Designing a minibinder against phosphoribosylglycinamide formyltransferase

The target is bacterial phosphoribosylglycinamide formyltransferase, an enzyme of purine biosynthesis. The site is made mostly of loops, with parts of neighboring helices and strands.

Target sequence: MKRPFSSEKSRNAIWAGSASSLSDSGTPHIPAAHPRGPVRVGVLVSGNGSNLQSIIDHSEQGKIHASVVCVISNREDAHALERARRHGIPAIHVDHRSYPDRFSFDAAVVQILRDHQVELVALAGFNRIVSRVMLDAFPTAILNIHPALLPAFPGNHAQRQALHHGAKIAGCTVHFVDSGTDTGPIIAQAAVPVLDTDTEDTLSRRILAEEHKVYPAVIQLYAEGKLRVEGRRVFVEGGSEAVSSYLENPPLESVRSIPATIPSSQNPGNPSEERQG

Starting binder, 66 residues: MSFYARFLFFSDDEVEQLMAVAENEEQQQEIVNLLRQYDQTGNSDFNFDEEDFQDLIDELPREFAQ

In silico complex, binder last:
């Protein structure tokens, strides 16, 4: 049967004709050819893999529609490989020293990812720069998490940078990986207070707790096809309405007002309560 | 100033060691691009350590020889 072909009708029918397959083409995500199966995630690691563990846990608890199908490390001694083995996930060491360059190493990694039918790559403490070989194989399908509110404190030791700079608010950022000289498009950020008593270790643990929540949540958004990339911006379909709360550190509300629930320091009948700071 | 430093992942000493690997301007630019990419890679699950740095130092000459 010959398709009717007004150019204008064809352009309109592309939008309306895509309506008959709209879920596949109207949502910019991995095609819904997997409505019965979770998104297949490959995780690249070099170290402890606490973010890997959080992703695995969220998947097994049914909190995200994604499954970790392989874990690849360039370091044989990475604890993340042991985490994968405990969960029956293929744990694969690829020795970067056995390859003449990053491109041949990445080609070997890409082959393993494809052999496991990986659709989304998550970097979870990976100490190698992915090359064009990886980026071309997984366009708009490589995620990373950084322990800062990018663009603040890029690079190494981000928590140390924030602490030593005297920042009052720190956090983490999940972003796409691309070939740019800046971080790829930011998907989500979570903020935490920097406390006067913090060390690098206590701040790092506070940030990491939020990483373990935000990274699986972004993977879920990806699995739902709710992410749309336009230039450097990522829009979340059905994103939350305006947030009615905010993080402020140090807390300043007590300076602006005295809470009604501190009457006992002003009322001799209830001496056990104190005014708050 | 270090805030205007081209690179935030590696120390100035580490940058100097990496740049010393380059034998020509093209290789210098490749190292510059790599250093900028490292600025995107900080994370909470590993500490990039001296062994990782030595691996990078060893890998670059092999890459350049290709």
């Amino acid at each position: 049967m010959k398709r009717p072909f007004s150019s204008e009708k064809s352009r309109n029918a592309i939008w309306a004709g895509s309506a008959s397959s709209l879920s596949d083409s109207g949502t910019p995500h991995i095609p819904a050819a997997h409505p019965r199966g979770p998104v297949r995630v490959g995780v690249l690691v070099s170290g402890n893999g606490s973010n890997l563990q959080s992703i695995i846990d969220h998947s097994e608890q049914g909190k995200i529609h994604a499954s970790v199908v392989c874990v690849i490390s360039n370091r044989e001694d990475a604890h993340a490989l042991e985490r994968a083995r405990r969960h029956g996930i293929p744990a694969i060491h690829v020795d970067h020293r056995s390859y003449p360059d990053r491109f041949s190493f990445d080609a070997a990694v890409v082959q393993i990812l494809r052999d496991h039918q990986v659709e989304l790559v998550a970097l979870a403490g990976f100490n190698r720069i992915v090359s064009r070989v990886m980026l071309d194989a997984f366009p708009t399908a490589i995620l990373n998490i950084h322990p800062a509110l990018l663009p603040a404190f890029p690079g190494n030791h981000a928590q140390r940078q924030a602490l030593h700079h005297g920042a009052k608010i720190a956090g983490c950022t999940v972003h796409f990986v691309d070939s740019g000289t800046d971080t790829g498009p930011i998907i989500a950020q979570a903020a935490v207070p920097v406390l006067d008593t913090d060390t690098e270790d206590t701040l790092s643990r506070r940030i990491l707790a939020e990483e373990h929540k935000v990274y699986p949540a972004v993977i879920q958004l990806y699995a739902e096809g709710k992410l749309r990339v336009e230039g450097r911006r990522v829009f979340v379909e059905g994103g939350s309405e305006a947030v009615s709360s905010y993080l402020e550190n140090p807390p300043l509300e007590s300076v602006r007002s005295i809470p009604a629930t501190i009457p006992s320091s002003q009322n001799p009948g209830n001496p056990s309560e104190e005014r708050q700071g | 100033m270090s805030f205007y430093a081209r690179f935030l992942f590696f120390s100035d000493d580490e940058v100097e060691q990496l740049m010393a690997v380059a034998e020509n301007e093209e290789q210098q630019q490749e190292i510059v691009n790599l250093l900028r990419q490292y600025d995107q890679t900080g994370n909470s699950d590993f500490n990039f350590d001296e062994e990782d740095f030595q691996d990078l130092i060893d890998e670059l000459p092999r890459e350049f020889a290709q």

The structures and binding effects described here may be plausible, but all are computed and none is measured. Each design makes two swaps in the best design so far, so neither swap can take sole credit or blame.

What happens when the starting binder takes the loop swaps T41M and F46Y?

Prediction: The design ranks better, and both swaps stay. T41 only grazes target I129, whereas the longer methionine lies against target N127, R128 and I129. Tyrosine keeps an aromatic ring against target G125 and N127, gives up F126, reaches S46 and G47, and hydrogen-bonds to R75 and N127. Its hydroxyl probably suits these polar neighbors.

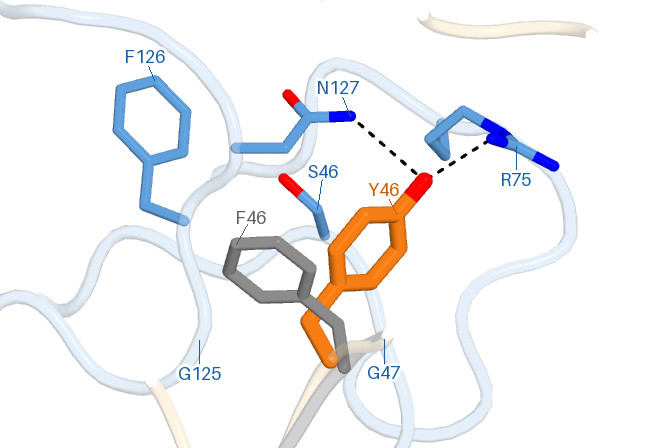
F46Y near target R75, G125 and N127, with the old side chain gray, the new one orange and target residues blue. Dashes in these pictures mark polar contacts in a single prediction; the description keeps to bonds found in a majority of the models.

What do Q37A and Q40N do in the binder's second helix?

Prediction: The score is about level, and neither is kept. Alanine still touches target I129. Asparagine retains glutamine's contacts with target D182 and T183 and adds a hydrogen bond to the T181 backbone. Shorter side chains seem adequate here.

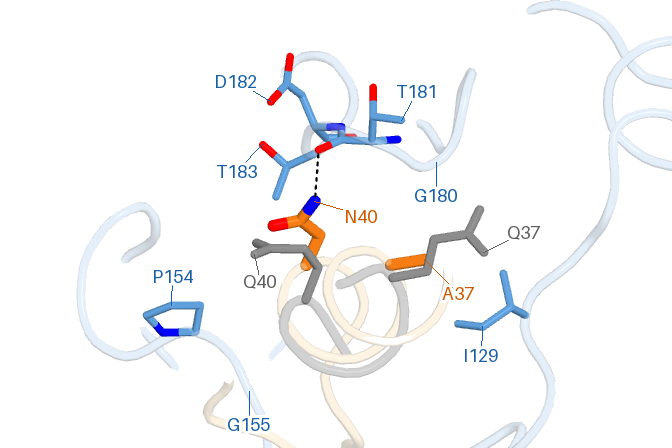
Q40N and Q37A with target I129, T181, D182 and T183.

How does the binder fare with L8K in a loop and L34I in the second helix?

Prediction: It is expected to be a stronger binder, and both swaps carry forward. Lysine rests on target P154 as leucine does and gains a backbone-to-backbone hydrogen bond with N156. Isoleucine keeps target I129 and adds R102, which also forms a salt bridge with binder E30. These additions may explain the gain.

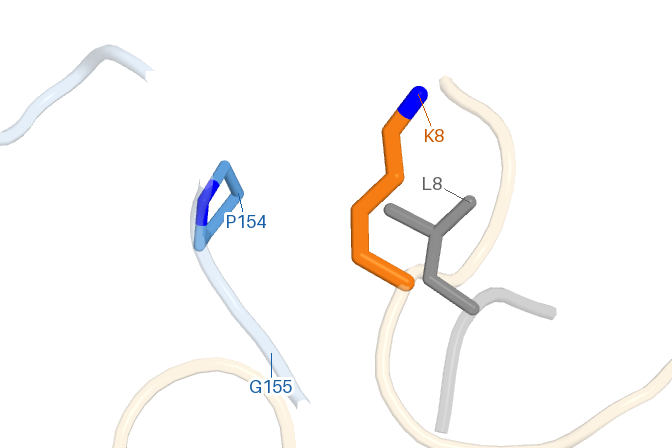
L8K beside target P154 and G155.

What about F9L in a loop and E51V in the third helix?

Prediction: The rank hardly moves, so the best design so far stands. Leucine gives up most of the ring's contact with target G155 and N156, and valine cannot keep the salt bridge to target R97. New backbone hydrogen bonds from binder Q40 and M41 may compensate.

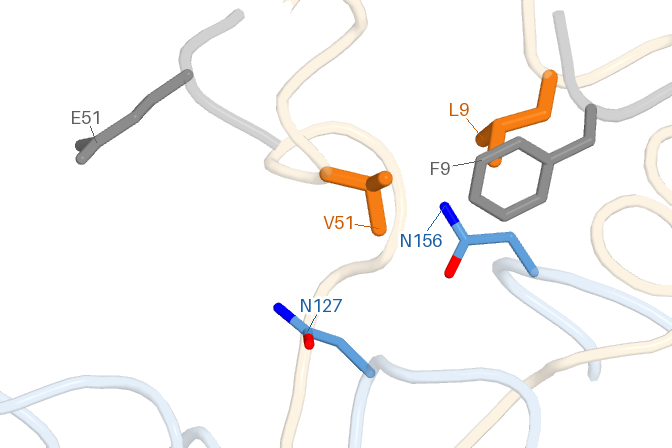
F9L and E51V near target N127 and N156, with the old binder overlaid on the new pose.

What follows from D45Y in the binder's central loop and D52E in the third helix?

Prediction: This pair is predicted to destabilize the complex and is dropped. D45 hydrogen-bonds to target N48, S50 and N51, a glycine-rich stretch well suited to a small carboxylate. Tyrosine leaves that network for target G125, F126 and N127. Glutamate preserves D52's links to target R75 and N127, making position 45 the likelier cause.

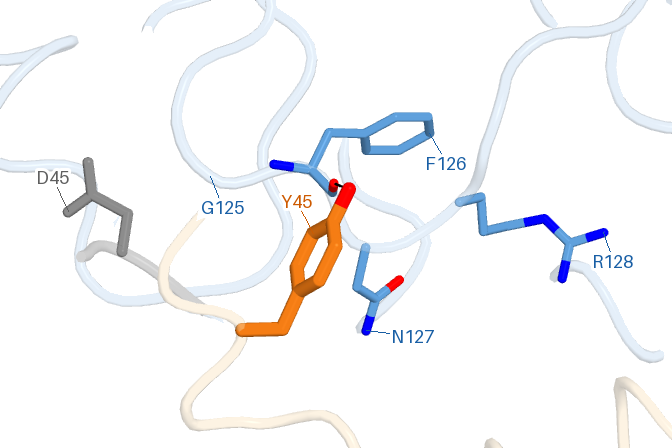
D45Y near target G125, F126 and N127, with the old binder overlaid on the new pose.

How do Q37K and M41P affect the end of the second helix and the loop beyond?

Prediction: The design ranks far worse and is set aside. Both original residues touch target I129, but the variant has no reliable placement, so its contacts cannot be read. Proline may distort the loop, or lysine may be repelled by target R128.

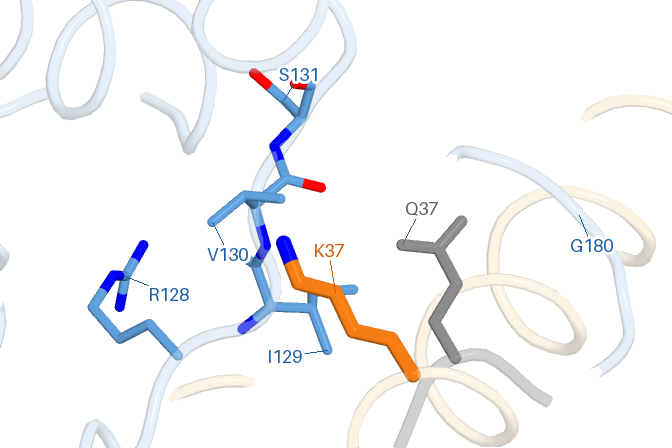
Q37K near target R128 and I129, with the variant overlaid on the earlier design's pose.

What if loop swap F48I accompanies E59A in the third helix?

Prediction: It scores far below the best design so far and is discarded. Alanine removes the salt bridge to target R128, while position 48 has only faint contact before and after. The lost charge pair may matter, as may a role for F48 in the binder's fold, but the contacts alone do not explain so large a fall.

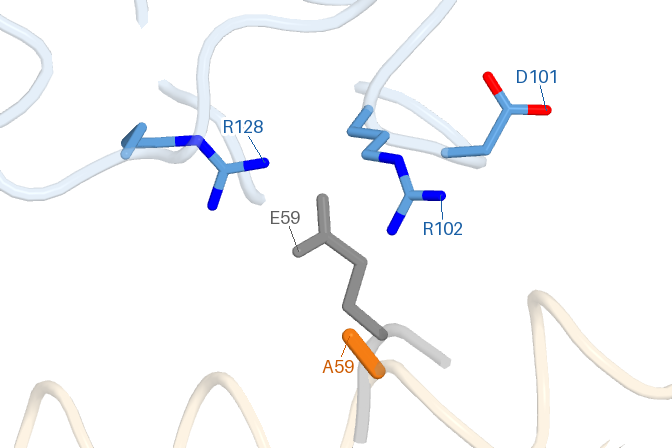
E59A with target D101, R102 and R128.

And F48R with E63Q, also in the third helix?

Prediction: A weaker binder is expected, so neither stays. Arginine merely brushes target N156. E63 sits against target D101, R102 and F103 and forms a salt bridge with R102, whereas neutral glutamine holds no lasting contact. This suggests that the charge helps secure the helix.

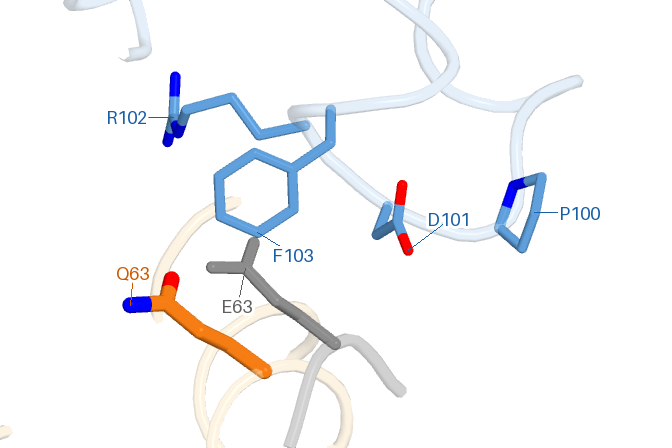
E63Q with target D101, R102 and F103.

What do G42V and Y46R do in the central loop?

Prediction: They are predicted to destabilize the complex greatly and are dropped. Valine touches target H146 but loses glycine's backbone hydrogen bond to it, perhaps because a branched residue restricts the turn. Arginine loses tyrosine's hydrogen bonds to target R75 and N127 and puts a positive charge near R75, which is probably repulsive.

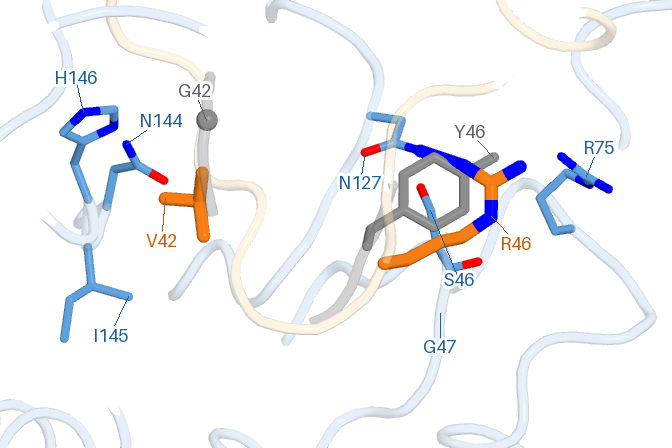
Y46R and G42V with target R75, N127 and H146.

How does the design respond to D39P in the second helix, together with M41L?

Prediction: It ranks worse and is not kept. Leucine preserves methionine's packing partners. Proline, which lacks a backbone NH, loses the backbone pairing with target G155 and meets H146, L150 and T183 instead. The binder shifts and K8 loses its contacts, so altered backbone geometry is a plausible cause.

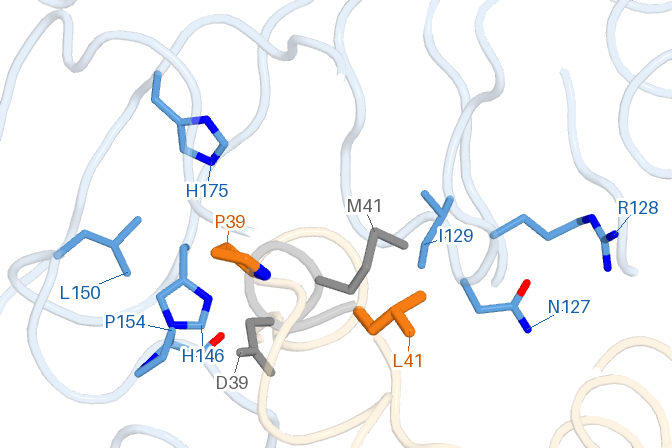
M41L and D39P with target N127, R128, I129, H146 and L150.

What comes of F9M and E51D?

Prediction: The score is essentially unchanged, and the best design so far remains. Methionine covers target G155 and N156 as phenylalanine does, while the shorter aspartate scarcely reaches target R97. For a second time, that salt bridge appears dispensable.

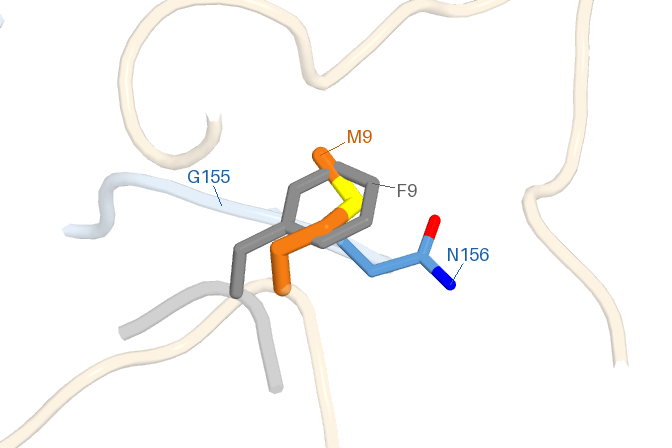
F9M beside target G155 and N156.

What about Y46Q, with Q66A at the binder's tip?

Prediction: The design scores below the best design so far and is dropped. Glutamine still touches target G125 and N127 but loses S46, G47 and both of tyrosine's hydrogen bonds. Alanine lets go of target D101. Polarity alone seems a poor substitute for the ring and its hydroxyl.

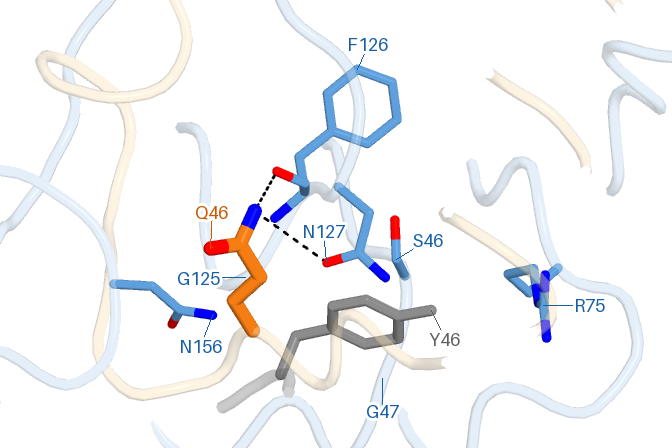
Y46Q among target S46, G47, R75, G125 and N127.

How do the charge swaps K8E and E59H fare?

Prediction: The variant is expected to bind more weakly, and neither is retained. Glutamate stays on target P154 but loses the backbone bond to N156. Histidine trades the salt bridge with target R128 for contacts with P100 and D101, which may be a poor exchange.

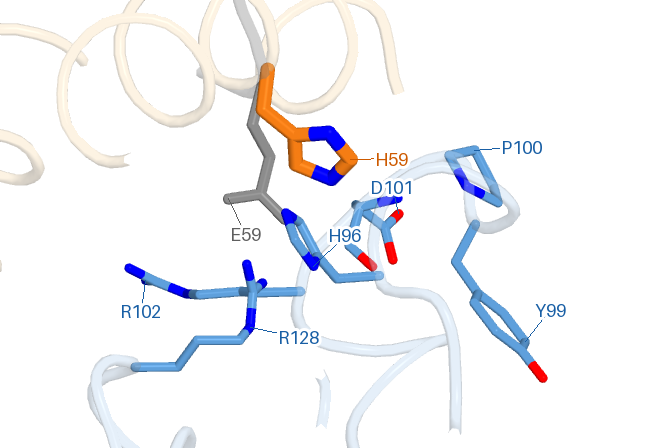
E59H with target P100, D101 and R128.

What happens with D39N and the central loop swap N43S?

Prediction: The pair is predicted to stabilize the complex and is kept. Asparagine preserves the backbone bond to target G155 while removing a charge. Serine touches target G125 more lightly than N43 does, and binder M41 gains a backbone hydrogen bond to target H146. The smaller residue may let the loop settle.

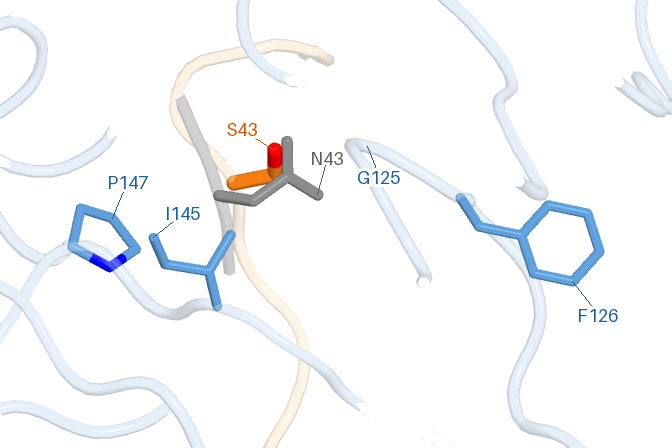
N43S near target G125 and P147.

The best design overall combines L8K, L34I, D39N, T41M, N43S and F46Y. It ranks far better than the start, and its interface is predicted with confidence.

Final binder: MSFYARFKFFSDDEVEQLMAVAENEEQQQEIVNILRQYNQMGSSDYNFDEEDFQDLIDELPREFAQ

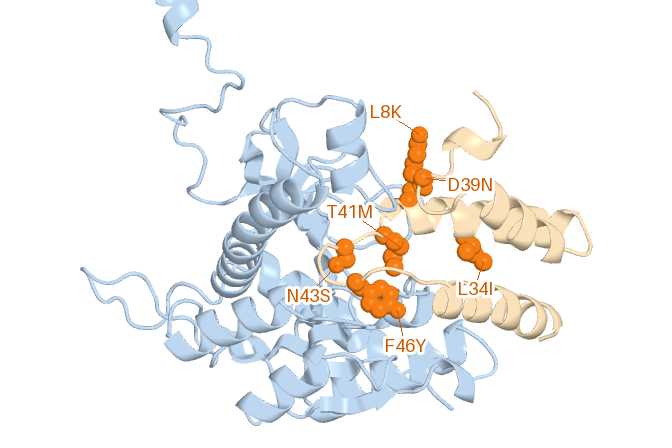
The final complex, with the target pale blue, the binder pale orange and the side chains that differ from the start as orange spheres.

What does this target want from a binder? With the caution that paired swaps blur individual effects, the predictions favor a closely fitted central loop: methionine at 41 along target N127 to I129, glycine at 42 by H146, a small residue at 43, aspartate at 45 by S50 and N51, and tyrosine at 46 by R75 and N127. They also favor lysine at 8 and asparagine at 39 making backbone bonds to target N156 and G155, isoleucine at 34 against R102 and I129, and acids at 52, 59 and 63 facing R75, R128 and R102.

Binder positions 9, 40 and 51 appear tolerant, and 37 accepts alanine. The predictions argue against proline at 39 or 41, bulk at 42 or 45, positive charge beside target R75, and loss of the acids at 59 and 63 or the phenylalanine at 48.